# Substitutions in an antibody Fv modelled against a clostridial GST N-terminal domain protein

Target, a GST N-terminal domain-containing protein from Clostridia bacterium: MLKLYGTTACPSCRRVLEFARKHNIEVEEKDISTDEQSVKEVLEIGGKRQVPLLVDESANISMYESEEIIDYLKQKYVKEDSLLD

Starting antibody Fv: VH: QVQLQESGPGLVKPSETLSLTCTVSGGSLFSNGDSWGWIRQPPGKGLEWIGSIDDDENTYYNPSLKSRVTISVDTSKNQFSLKMNSMTAADTAVYYCARISSMRFLLNPNQQALWFSYWGQGTLVTVSS VL: QSALTQPPSVSGAPGQRVAISCTGSSAYIGENNKVHWYQQLPRTAPKLLIYGNNIRRSGVPDRFSGSQSGTSASLVITGLQPEDEADYFCQSTDSSTRRTVFGTGTKVTVL

Predicted structure:
């Protein structure tokens, strides 16, 4: 349902993944440095070869920018109890 | 953190051209595919979008202002600019520059939602004899 | 030409709930649009509060919330505080033309 396009060398991508892991948000990781199909998907969905790109299929949206992605995940997928951790 | 600062004259005579520059710090203009915009606010009134420029240097203008407005970039100075011709007293306003963020719709990927994520502090431009 | 209309003012006592409507045509508020909200304190630049209808910007208190239904959007402030006294603007973009419009603005007064 959630996909995050990124690379291991991308600090912004790592910040999003660390937030998701901390709050038990399941995200399918798509590595554009090793997977040509993921590169094509980033270009097609987001319009540019840029990471991190979040895709939320259930909400019918994609968005860039790690800070805004984290705000989105925090409000849509984080339960109140896990924010206390 | 991205910061924006408007610069330019505070006073413009009627019929003259306004020229404003926005200097961006804390990031490159186009390194993240960002767009950049100009908004104005006449004293005591609401916000009016003037126009924007994207990372391909395509420009988008408010139709009511389009004939008088040019937005451009200077990537070597990390700046973008507004020129507005034929200024009148009705153009007296605080002028803001801003960073534009976006999201796309998966089922309609050519469609975007756009919002202004960071704003400059604004600069008052008065049009007076 | 106000493509997005807001009430000119709303007021409430501290601790109360106020709501600000934003109404427009389906070109600006609909299935392929999102509404964003800004707070403007006196003599300051606008500040993004909510984007994408209902996503609070980092650092915005959870007493601010947004929603969208049909051709209308709403900003709600619960537990109203004196520092919430400000002007509030909605904003949207026609997704096909990239025309951007702000709402007419609402002054919130804390009694």
């Amino acid at each position: 349902m959630l996909k995050l396009y990124g690379t291991t060398a991308c600090p912004s991508c790592r910040r999003v993944l660390e937030f998701a892991r901390k709050h038990n948000i399941e995200v399918e990781e798509k590595d554009i440095s090793t997977d040509e199909q993921s590169v094509k998907e980033v270009l097609e969905i987001g319009g540019k070869r840029q990471v991190p790109l979040l895709v939320d299929e259930s909400a019918n949206i994609s968005m860039y920018e790690s800070e805004e992605i984290i705000d989105y995940l925090k409000q849509k997928y984080v339960k109140e109890d896990s924010l206390l951790d | 953190q991205v910061q924006l600062q408007e610069s330019g004259p505070g006073l413009v005579k009627p019929s003259e051209t306004l020229s404003l520059t926005c200097t961006v710090s804390g990031g490159s203009l186009f390194s993240n595919g960002d767009s950049w915009g100009w908004i104005r606010q006449p004293p005591g009134k609401g916000l009016e979008w003037i126009g924007s420029i994207d990372d391909d240097e395509n420009t988008y203008y408010n139709p009511s202002l389009k004939s008088r407005v040019t937005i451009s970039v200077d990537t070597s100075k990390n700046q973008f600019s507004l020129k507005m011709n034929s200024m009148t007293a009705a153009d007296t306003a605080v002028y803001y520059c801003a960073r534009i963020s976006s999201m796309r719709f998966l089922l309609n990927p050519n469609q975007q939602a756009l919002w202004f994520s960071y704003w400059g502090q604004g600069t008052l431009v008065t049009v007076s004899s | 030409q106000s493509a997005l209309t807001q009430p000119p003012s709303v007021s409430g006592a501290p601790g109360q709930r106020v709501a600000i409507s934003c109404t427009g045509s389906s070109a600006y508020i609909g299935e392929n649009n999102k509404v964003h909200w800004y707070q403007q304190l006196p003599r300051t630049a606008p500040k993004l509060l909510i984007y994408g209808n209902n996503i609070r910007r980092s650092g915005v208190p959870d007493r601010f919330s947004g929603s969208q239904s049909g051709t209308s959007a709403s900003l709600v402030i619960t537990g109203l505080q004196p520092e919430d006294e400000a002007d509030y603007f909605c904003q949207s973009t026609d997704s096909s033309t990239r025309r951007t419009v702000f709402g007419t603005g609402t002054k919130v007064t804390v009694l």

The site spans a loop bearing target Lys48 and Gln50, a strand from Asn60 to Met63, and an acidic stretch leading from Glu65 into a helix that carries Glu67, Glu68, Asp71 and Lys76. The binder's CDR-H3 runs along the strand and reaches the glutamates, CDR-H1 meets the loop, and CDR-L2 lies against the helix.

Binder residues are marked HC (heavy chain) or LC (light chain) and numbered sequentially along each chain; unmarked residues belong to the target. Each trial modifies the best design so far, called the reference. All structures and binding outcomes here are computed, not measured.

## 1. LC Y51R

Relative to the starting design, LC Y51R makes the predicted interaction weaker. The framework residue LC Tyr51 hydrogen-bonds to the backbone of Glu68. Arginine keeps that bond and adds packing and a salt bridge with the same glutamate, so the contacts do not explain the loss. Tyrosine stays.

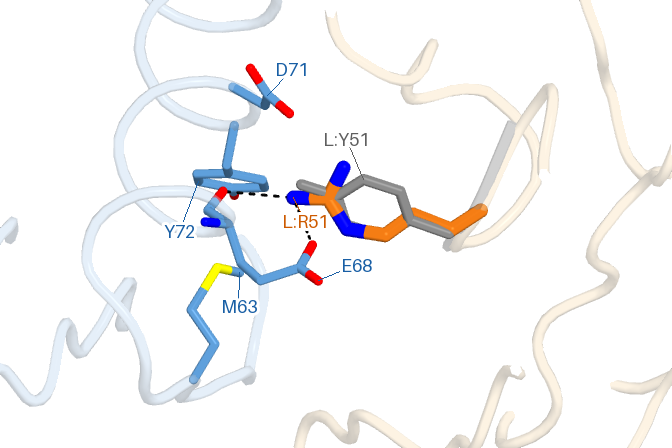
LC Y51R near target Met63, Glu68, Asp71 and Tyr72, with the old side chain gray, the new one orange and target residues blue. The close-ups each come from a single predicted structure, whose polar contacts are dashed; some don't hold up in repeat predictions, and the text doesn't count them.

## 2. HC D34N

Grafting HC D34N onto the reference improves its modelled grip. HC Asp34, in CDR-H1, places a negative charge close to Glu65, whereas the similarly shaped but neutral asparagine only grazes it. Relief of repulsion is the likely benefit. Elsewhere, HC Arg99 now packs against Glu65 and LC Arg57 pairs with Asp71, while HC Gly33 loses a backbone bond to Lys48. The substitution is carried forward.

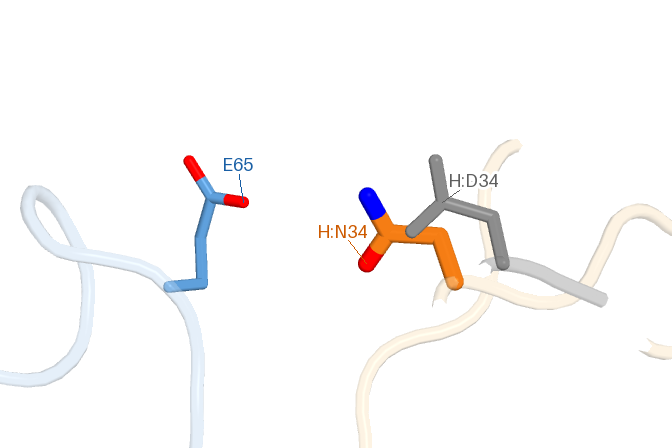
HC D34N beside target Glu65.

## 3. LC N54D

Carrying LC N54D, the binder is predicted to bind better than the reference. In CDR-L2, the hydrogen bond from LC Asn54 to Lys76 becomes a salt bridge, while LC Arg57 loses its pairing with Asp71. An acid complements lysine, although this comparison cannot separate the value of the new charge from that of removing asparagine. This design becomes the reference.

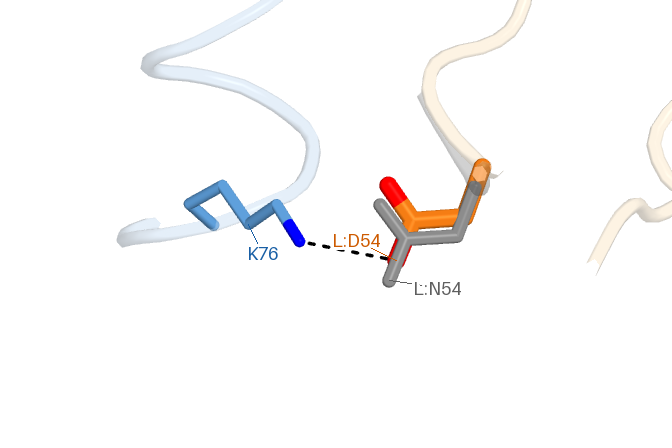
LC N54D beside target Lys76.

## 4. HC S35D + HC F105M

Together, HC S35D + HC F105M make the predicted interaction neither stronger nor weaker. HC Ser35 in CDR-H1 has no stable contact, and aspartate there forms a salt bridge with Lys48. In CDR-H3, HC Phe105 only brushes Asn60 and Ile61, whereas methionine packs against Ile61. LC Arg57 also gains salt bridges with Glu67 and Glu68. These additions yield no net benefit, and the individual effects cannot be separated. The pair is not adopted.

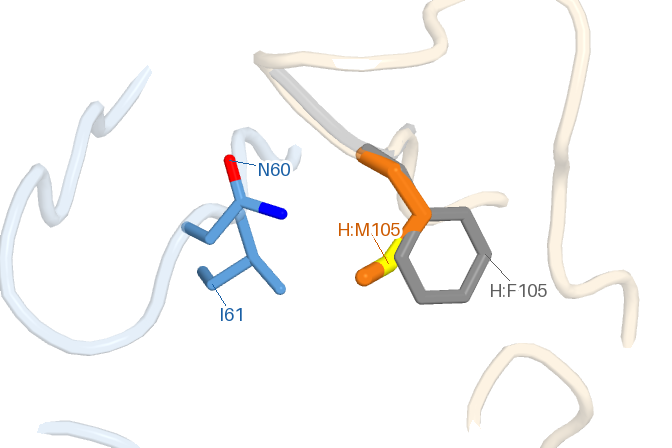
HC F105M, one of the two substitutions, near target Asn60 and Ile61.

## 5. HC Y118F

Introducing HC Y118F leaves the modelled grip essentially unchanged. HC Tyr118, at the end of CDR-H3, hydrogen-bonds to Glu67; phenylalanine lacks the hydroxyl and makes only marginal contact. The bond appears to contribute little, perhaps because water can satisfy the glutamate equally well. The reference keeps tyrosine.

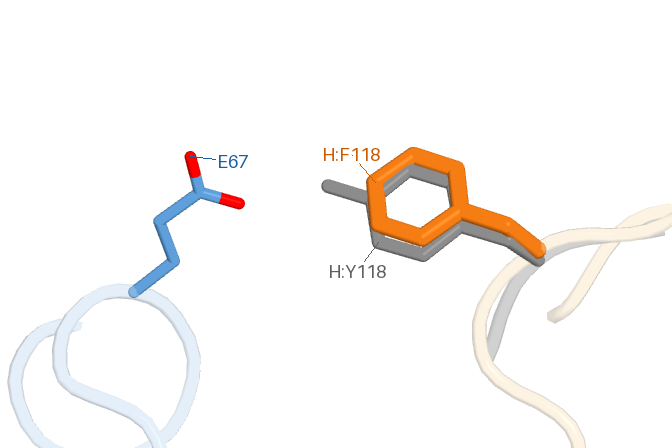
HC Y118F beside target Glu67.

## 6. HC M103R

With HC M103R, the binder is predicted to bind far worse than the reference. HC Met103 in CDR-H3 packs against Met63 and Tyr72. The arginine variant cannot be placed reliably on the target, so its contacts are unknown. A plausible cause is the cost of forcing a charged group into a largely nonpolar patch. Methionine is retained.

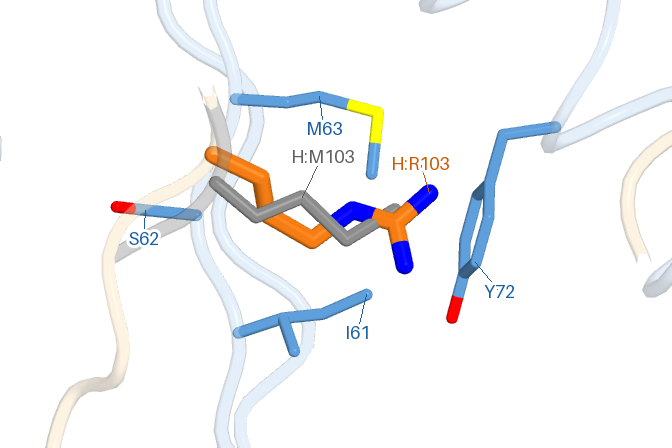
HC M103R with target Ile61, Ser62, Met63 and Tyr72.

## 7. HC L114Y

Relative to the reference, HC L114Y weakens the computed interaction. Neither leucine nor tyrosine at this CDR-H3 position contacts the target consistently, and the only gain is LC Arg56 packing against Gln75. The contacts offer no explanation, though the larger ring might disturb the loop's shape. Leucine stays.

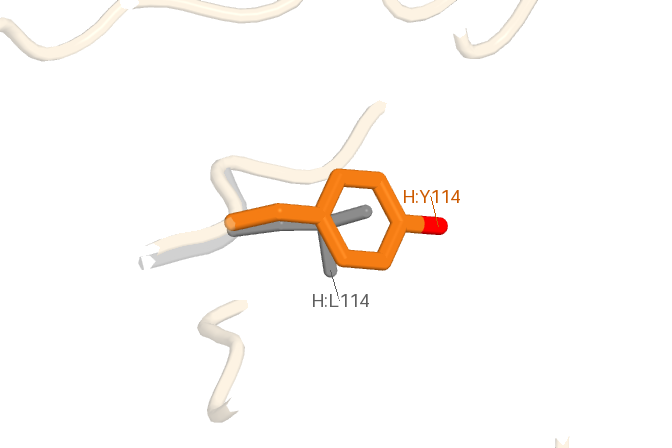
HC L114Y, with no target residue close enough to be drawn.

## 8. HC W36L + HC L107K

Grafting HC W36L + HC L107K onto the reference tightens its predicted grip. HC position 36, in CDR-H1, has no lasting target contact with either residue. In CDR-H3, HC Lys107 retains the leucine's backbone hydrogen bond and packing with Asn60.

The contacts change elsewhere: HC Asn32 gains hydrogen bonds to the backbones of Val51 and Glu65 and packs against Tyr64, while HC Asn34 loses a hydrogen bond to Glu65. A reseated CDR-H1 may underlie the gain, but neither substitution can be credited alone. Both are carried forward.

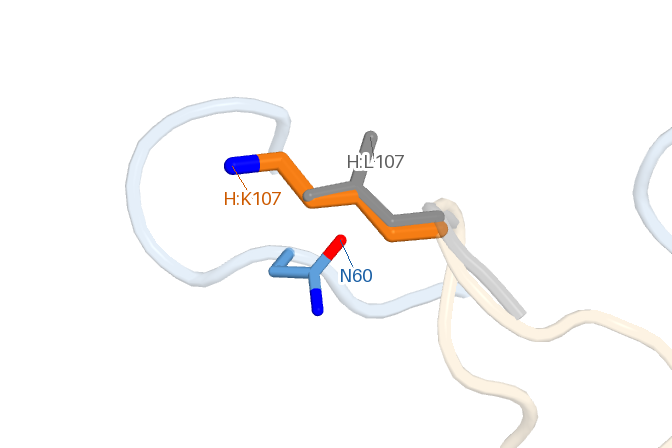
HC L107K, one of the two substitutions, beside target Asn60.

## 9. HC R99V

Carrying HC R99V, the binder is expected to bind worse than the reference. HC Arg99, at the base of CDR-H3, forms a salt bridge with Glu65 that the short, uncharged valine cannot replace. HC Asn32 also loses its contacts with Val51, Tyr64 and Glu65, and new backbone bonds from HC Phe30 and HC Ser31 to Gln50 evidently fail to compensate. Arginine stays, and may support CDR-H1 as well as matching the target's charge.

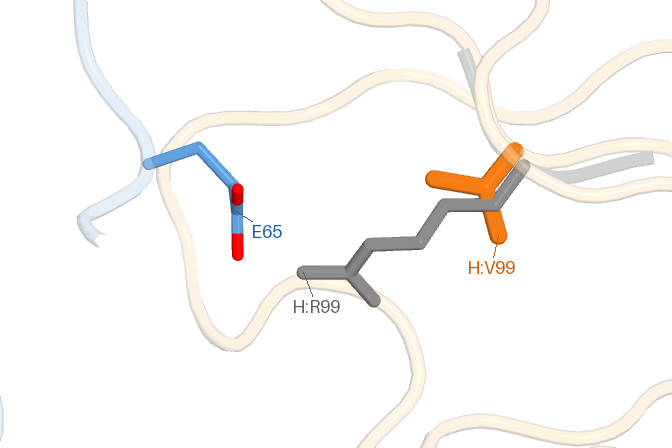
HC R99V near target Glu65.

## 10. HC S101L

HC S101L makes the predicted interaction weaker than that of the reference. HC Ser101 in CDR-H3 hydrogen-bonds to Glu68, whereas leucine can only pack against it. HC Asn32 loses its bonds to Val51 and Glu65, and HC Asp55 loses one to Gln50, despite added contacts with Tyr72 and Gln75 elsewhere. A small polar residue probably suits this acidic surface better than a bulky hydrophobic one. Serine is retained.

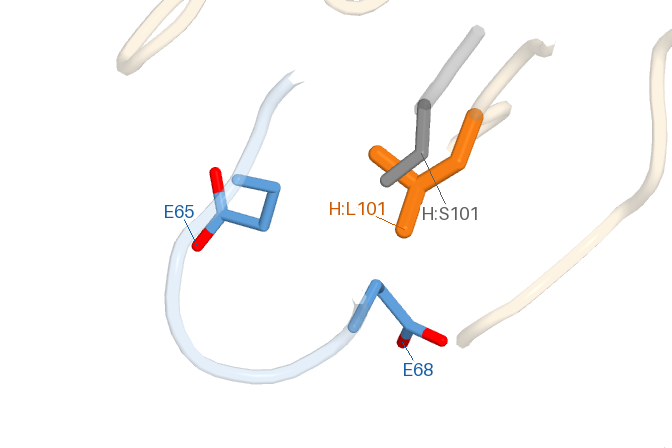
HC S101L near target Glu65 and Glu68.

## 11. HC L29I

Placing HC L29I on the reference leaves its modelled grip about the same. Neither isomer at this CDR-H1 position makes a persistent target contact, and their similar size and hydrophobicity probably preserve the loop. The reference is unchanged.

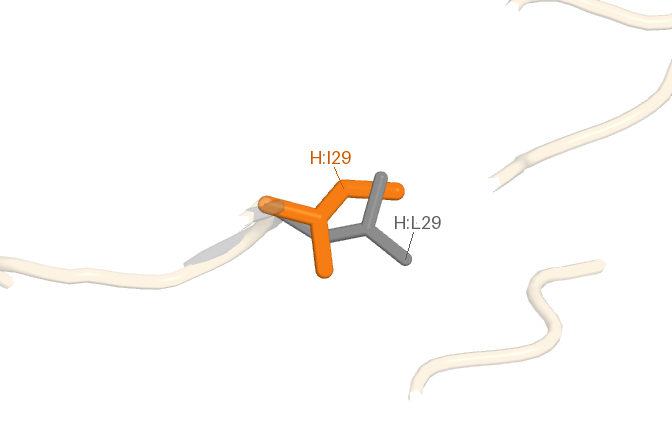
HC L29I, with no target residue near enough to be shown.

## 12. LC R57H

With LC R57H, the binder is predicted to bind much like the reference. LC Arg57 in CDR-L2 packs against Glu68 and forms a salt bridge with it. Histidine keeps the packing and offers a hydrogen bond instead, and HC Ser117 gains another to Glu68. A full positive charge seems unnecessary here, but arginine remains in the reference.

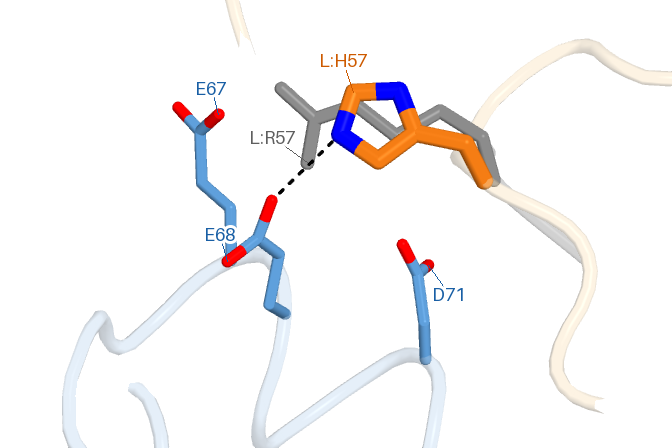
LC R57H near target Glu67, Glu68 and Asp71.

## 13. HC L106Y

Relative to the reference, HC L106Y weakens the predicted interaction. HC Leu106 in CDR-H3 packs against Val55, Glu57, Asn60 and Ile61, and its backbone hydrogen-bonds to Asn60. Tyrosine keeps all of this, reaches Ile45 and hydrogen-bonds to Glu57. However, LC Ile55 loses its packing with Lys76, and LC Arg57 its salt bridge with Glu68. The larger ring may fit only by shifting the Fv at the light chain's expense. Leucine stays.

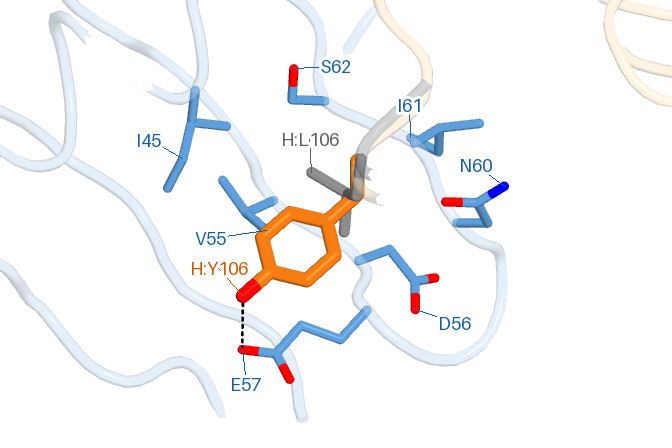
HC L106Y among target residues including Ile45, Val55, Glu57, Asn60 and Ile61.

## 14. HC S35D

Grafting HC S35D alone onto the reference improves its computed grip. Aspartate again replaces a serine lacking stable contacts and forms a salt bridge with Lys48, the likely source of the gain. HC Asn32 trades its earlier contacts for hydrogen bonds to Ser12 and Ser66 and a main-chain bond with Glu65. HC F105M may have masked the benefit in trial 4, but the reference has also changed since then. The substitution is carried forward.

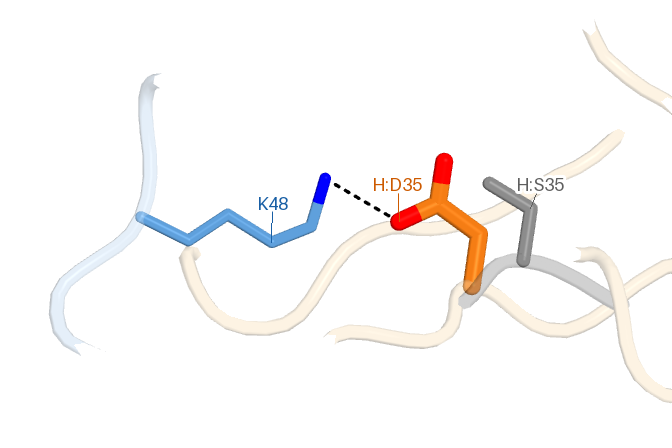
HC S35D beside target Lys48.

## 15. LC D54G

Carrying LC D54G, the binder is predicted to bind about as well as the reference. Glycine gives up the salt bridge with Lys76 and only grazes Gln75. LC Tyr51 loses packing with Met63 and Asp71, while HC Ser101 gains packing with Glu65. The bridge thus appears dispensable, and the gain in trial 3 may owe something to removing asparagine. Aspartate is kept.

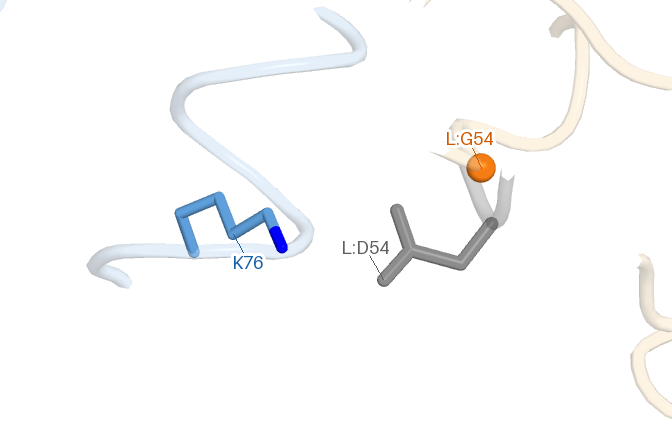
LC D54G near target Lys76.

## 16. HC L106D

HC L106D makes the modelled interaction weaker than that of the reference. Aspartate keeps a main-chain bond with Asn60 but loses all of the leucine's packing, and HC Lys107 loses its backbone bond to Asn60. HC Arg104 moves a hydrogen bond from Gly46 to Ile45, and CDR-H1 gains backbone bonds to Gln50. A short acid probably suits neither Val55 and Ile61 nor the nearby Glu57. With tyrosine also disfavored, the site appears to prefer a medium-sized nonpolar residue, and leucine stays.

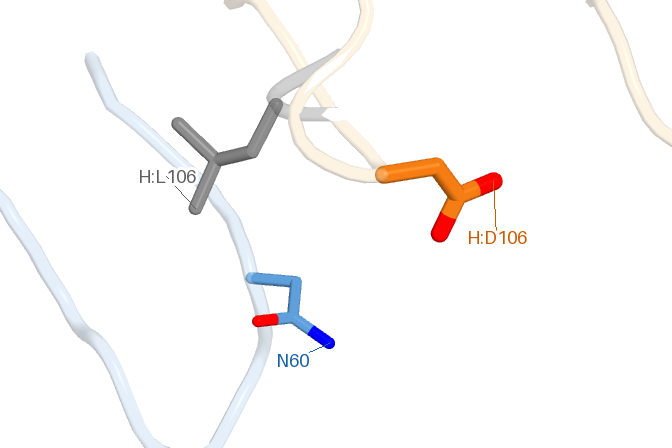
HC L106D near target Asn60, with the old binder laid onto the new pose.

## 17. LC R57K

Introducing LC R57K leaves the predicted grip about the same. Lysine keeps the arginine's salt bridge with Glu68, packs against that residue and adds a bridge to Glu67. As with histidine, the position appears tolerant of different polar partners for the glutamate. Arginine is retained.

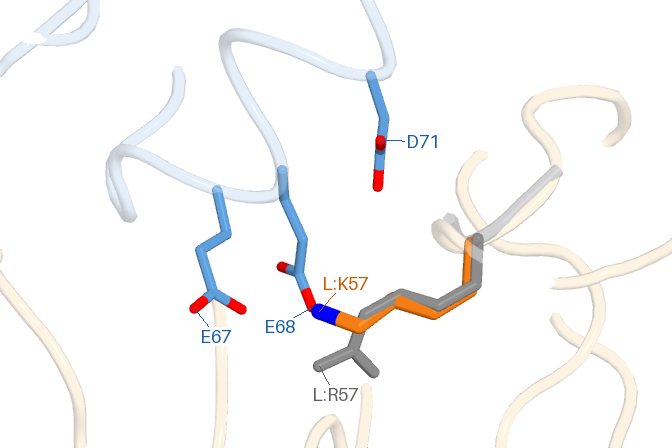
LC R57K near target Glu67, Glu68 and Asp71.

## Final design

The best design, from trial 14, carries HC D34N + HC S35D + HC W36L + HC L107K + LC N54D. It is predicted to bind far better than the starting Fv, with a confidently modelled interface.

Final sequence: VH: QVQLQESGPGLVKPSETLSLTCTVSGGSLFSNGNDLGWIRQPPGKGLEWIGSIDDDENTYYNPSLKSRVTISVDTSKNQFSLKMNSMTAADTAVYYCARISSMRFLKNPNQQALWFSYWGQGTLVTVSS VL: QSALTQPPSVSGAPGQRVAISCTGSSAYIGENNKVHWYQQLPRTAPKLLIYGNDIRRSGVPDRFSGSQSGTSASLVITGLQPEDEADYFCQSTDSSTRRTVFGTGTKVTVL

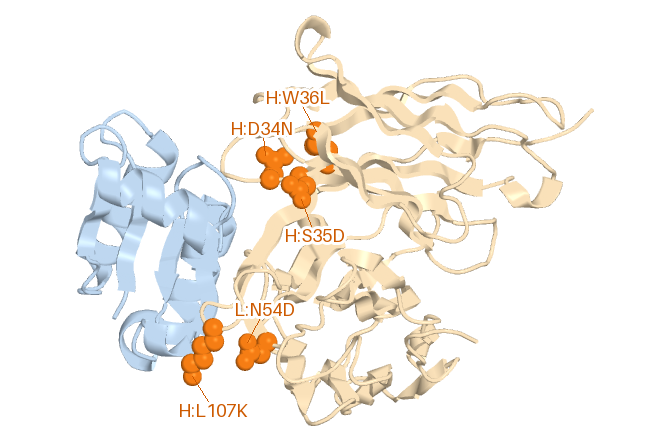
The final complex, with the target pale blue, the binder pale orange and side chains that differ from the start as orange spheres.

## What the predictions favor

CDR-H3 appears to carry the interface, through main-chain hydrogen bonds to Asn60, Ser62 and Tyr64 and nonpolar packing beside them. The predictions favor methionine at HC 103, against Ile61 and Met63, and leucine at HC 106, against Val55 and Ile61. Charge is disfavored at both positions, most sharply arginine at HC 103, as is the bulk of tyrosine at HC 106.

Around this core, the predictions favor closely matched polar chemistry: arginine at HC 99 and a neutral residue at HC 34 near Glu65, aspartate at HC 35 for Lys48, and a small hydroxyl at HC 101 for Glu68. They also favor tyrosine over arginine at LC 51, leucine over tyrosine at HC 114, and HC Leu36 with HC Lys107 as a pair.

LC 54, LC 57, HC 118 and HC 29 tolerate some variation, and an added salt bridge does not by itself ensure a predicted gain. The changes to avoid are those that put an acid next to Glu65, replace the polar partners at HC 99 and HC 101 with hydrophobic residues, or charge or crowd the nonpolar core.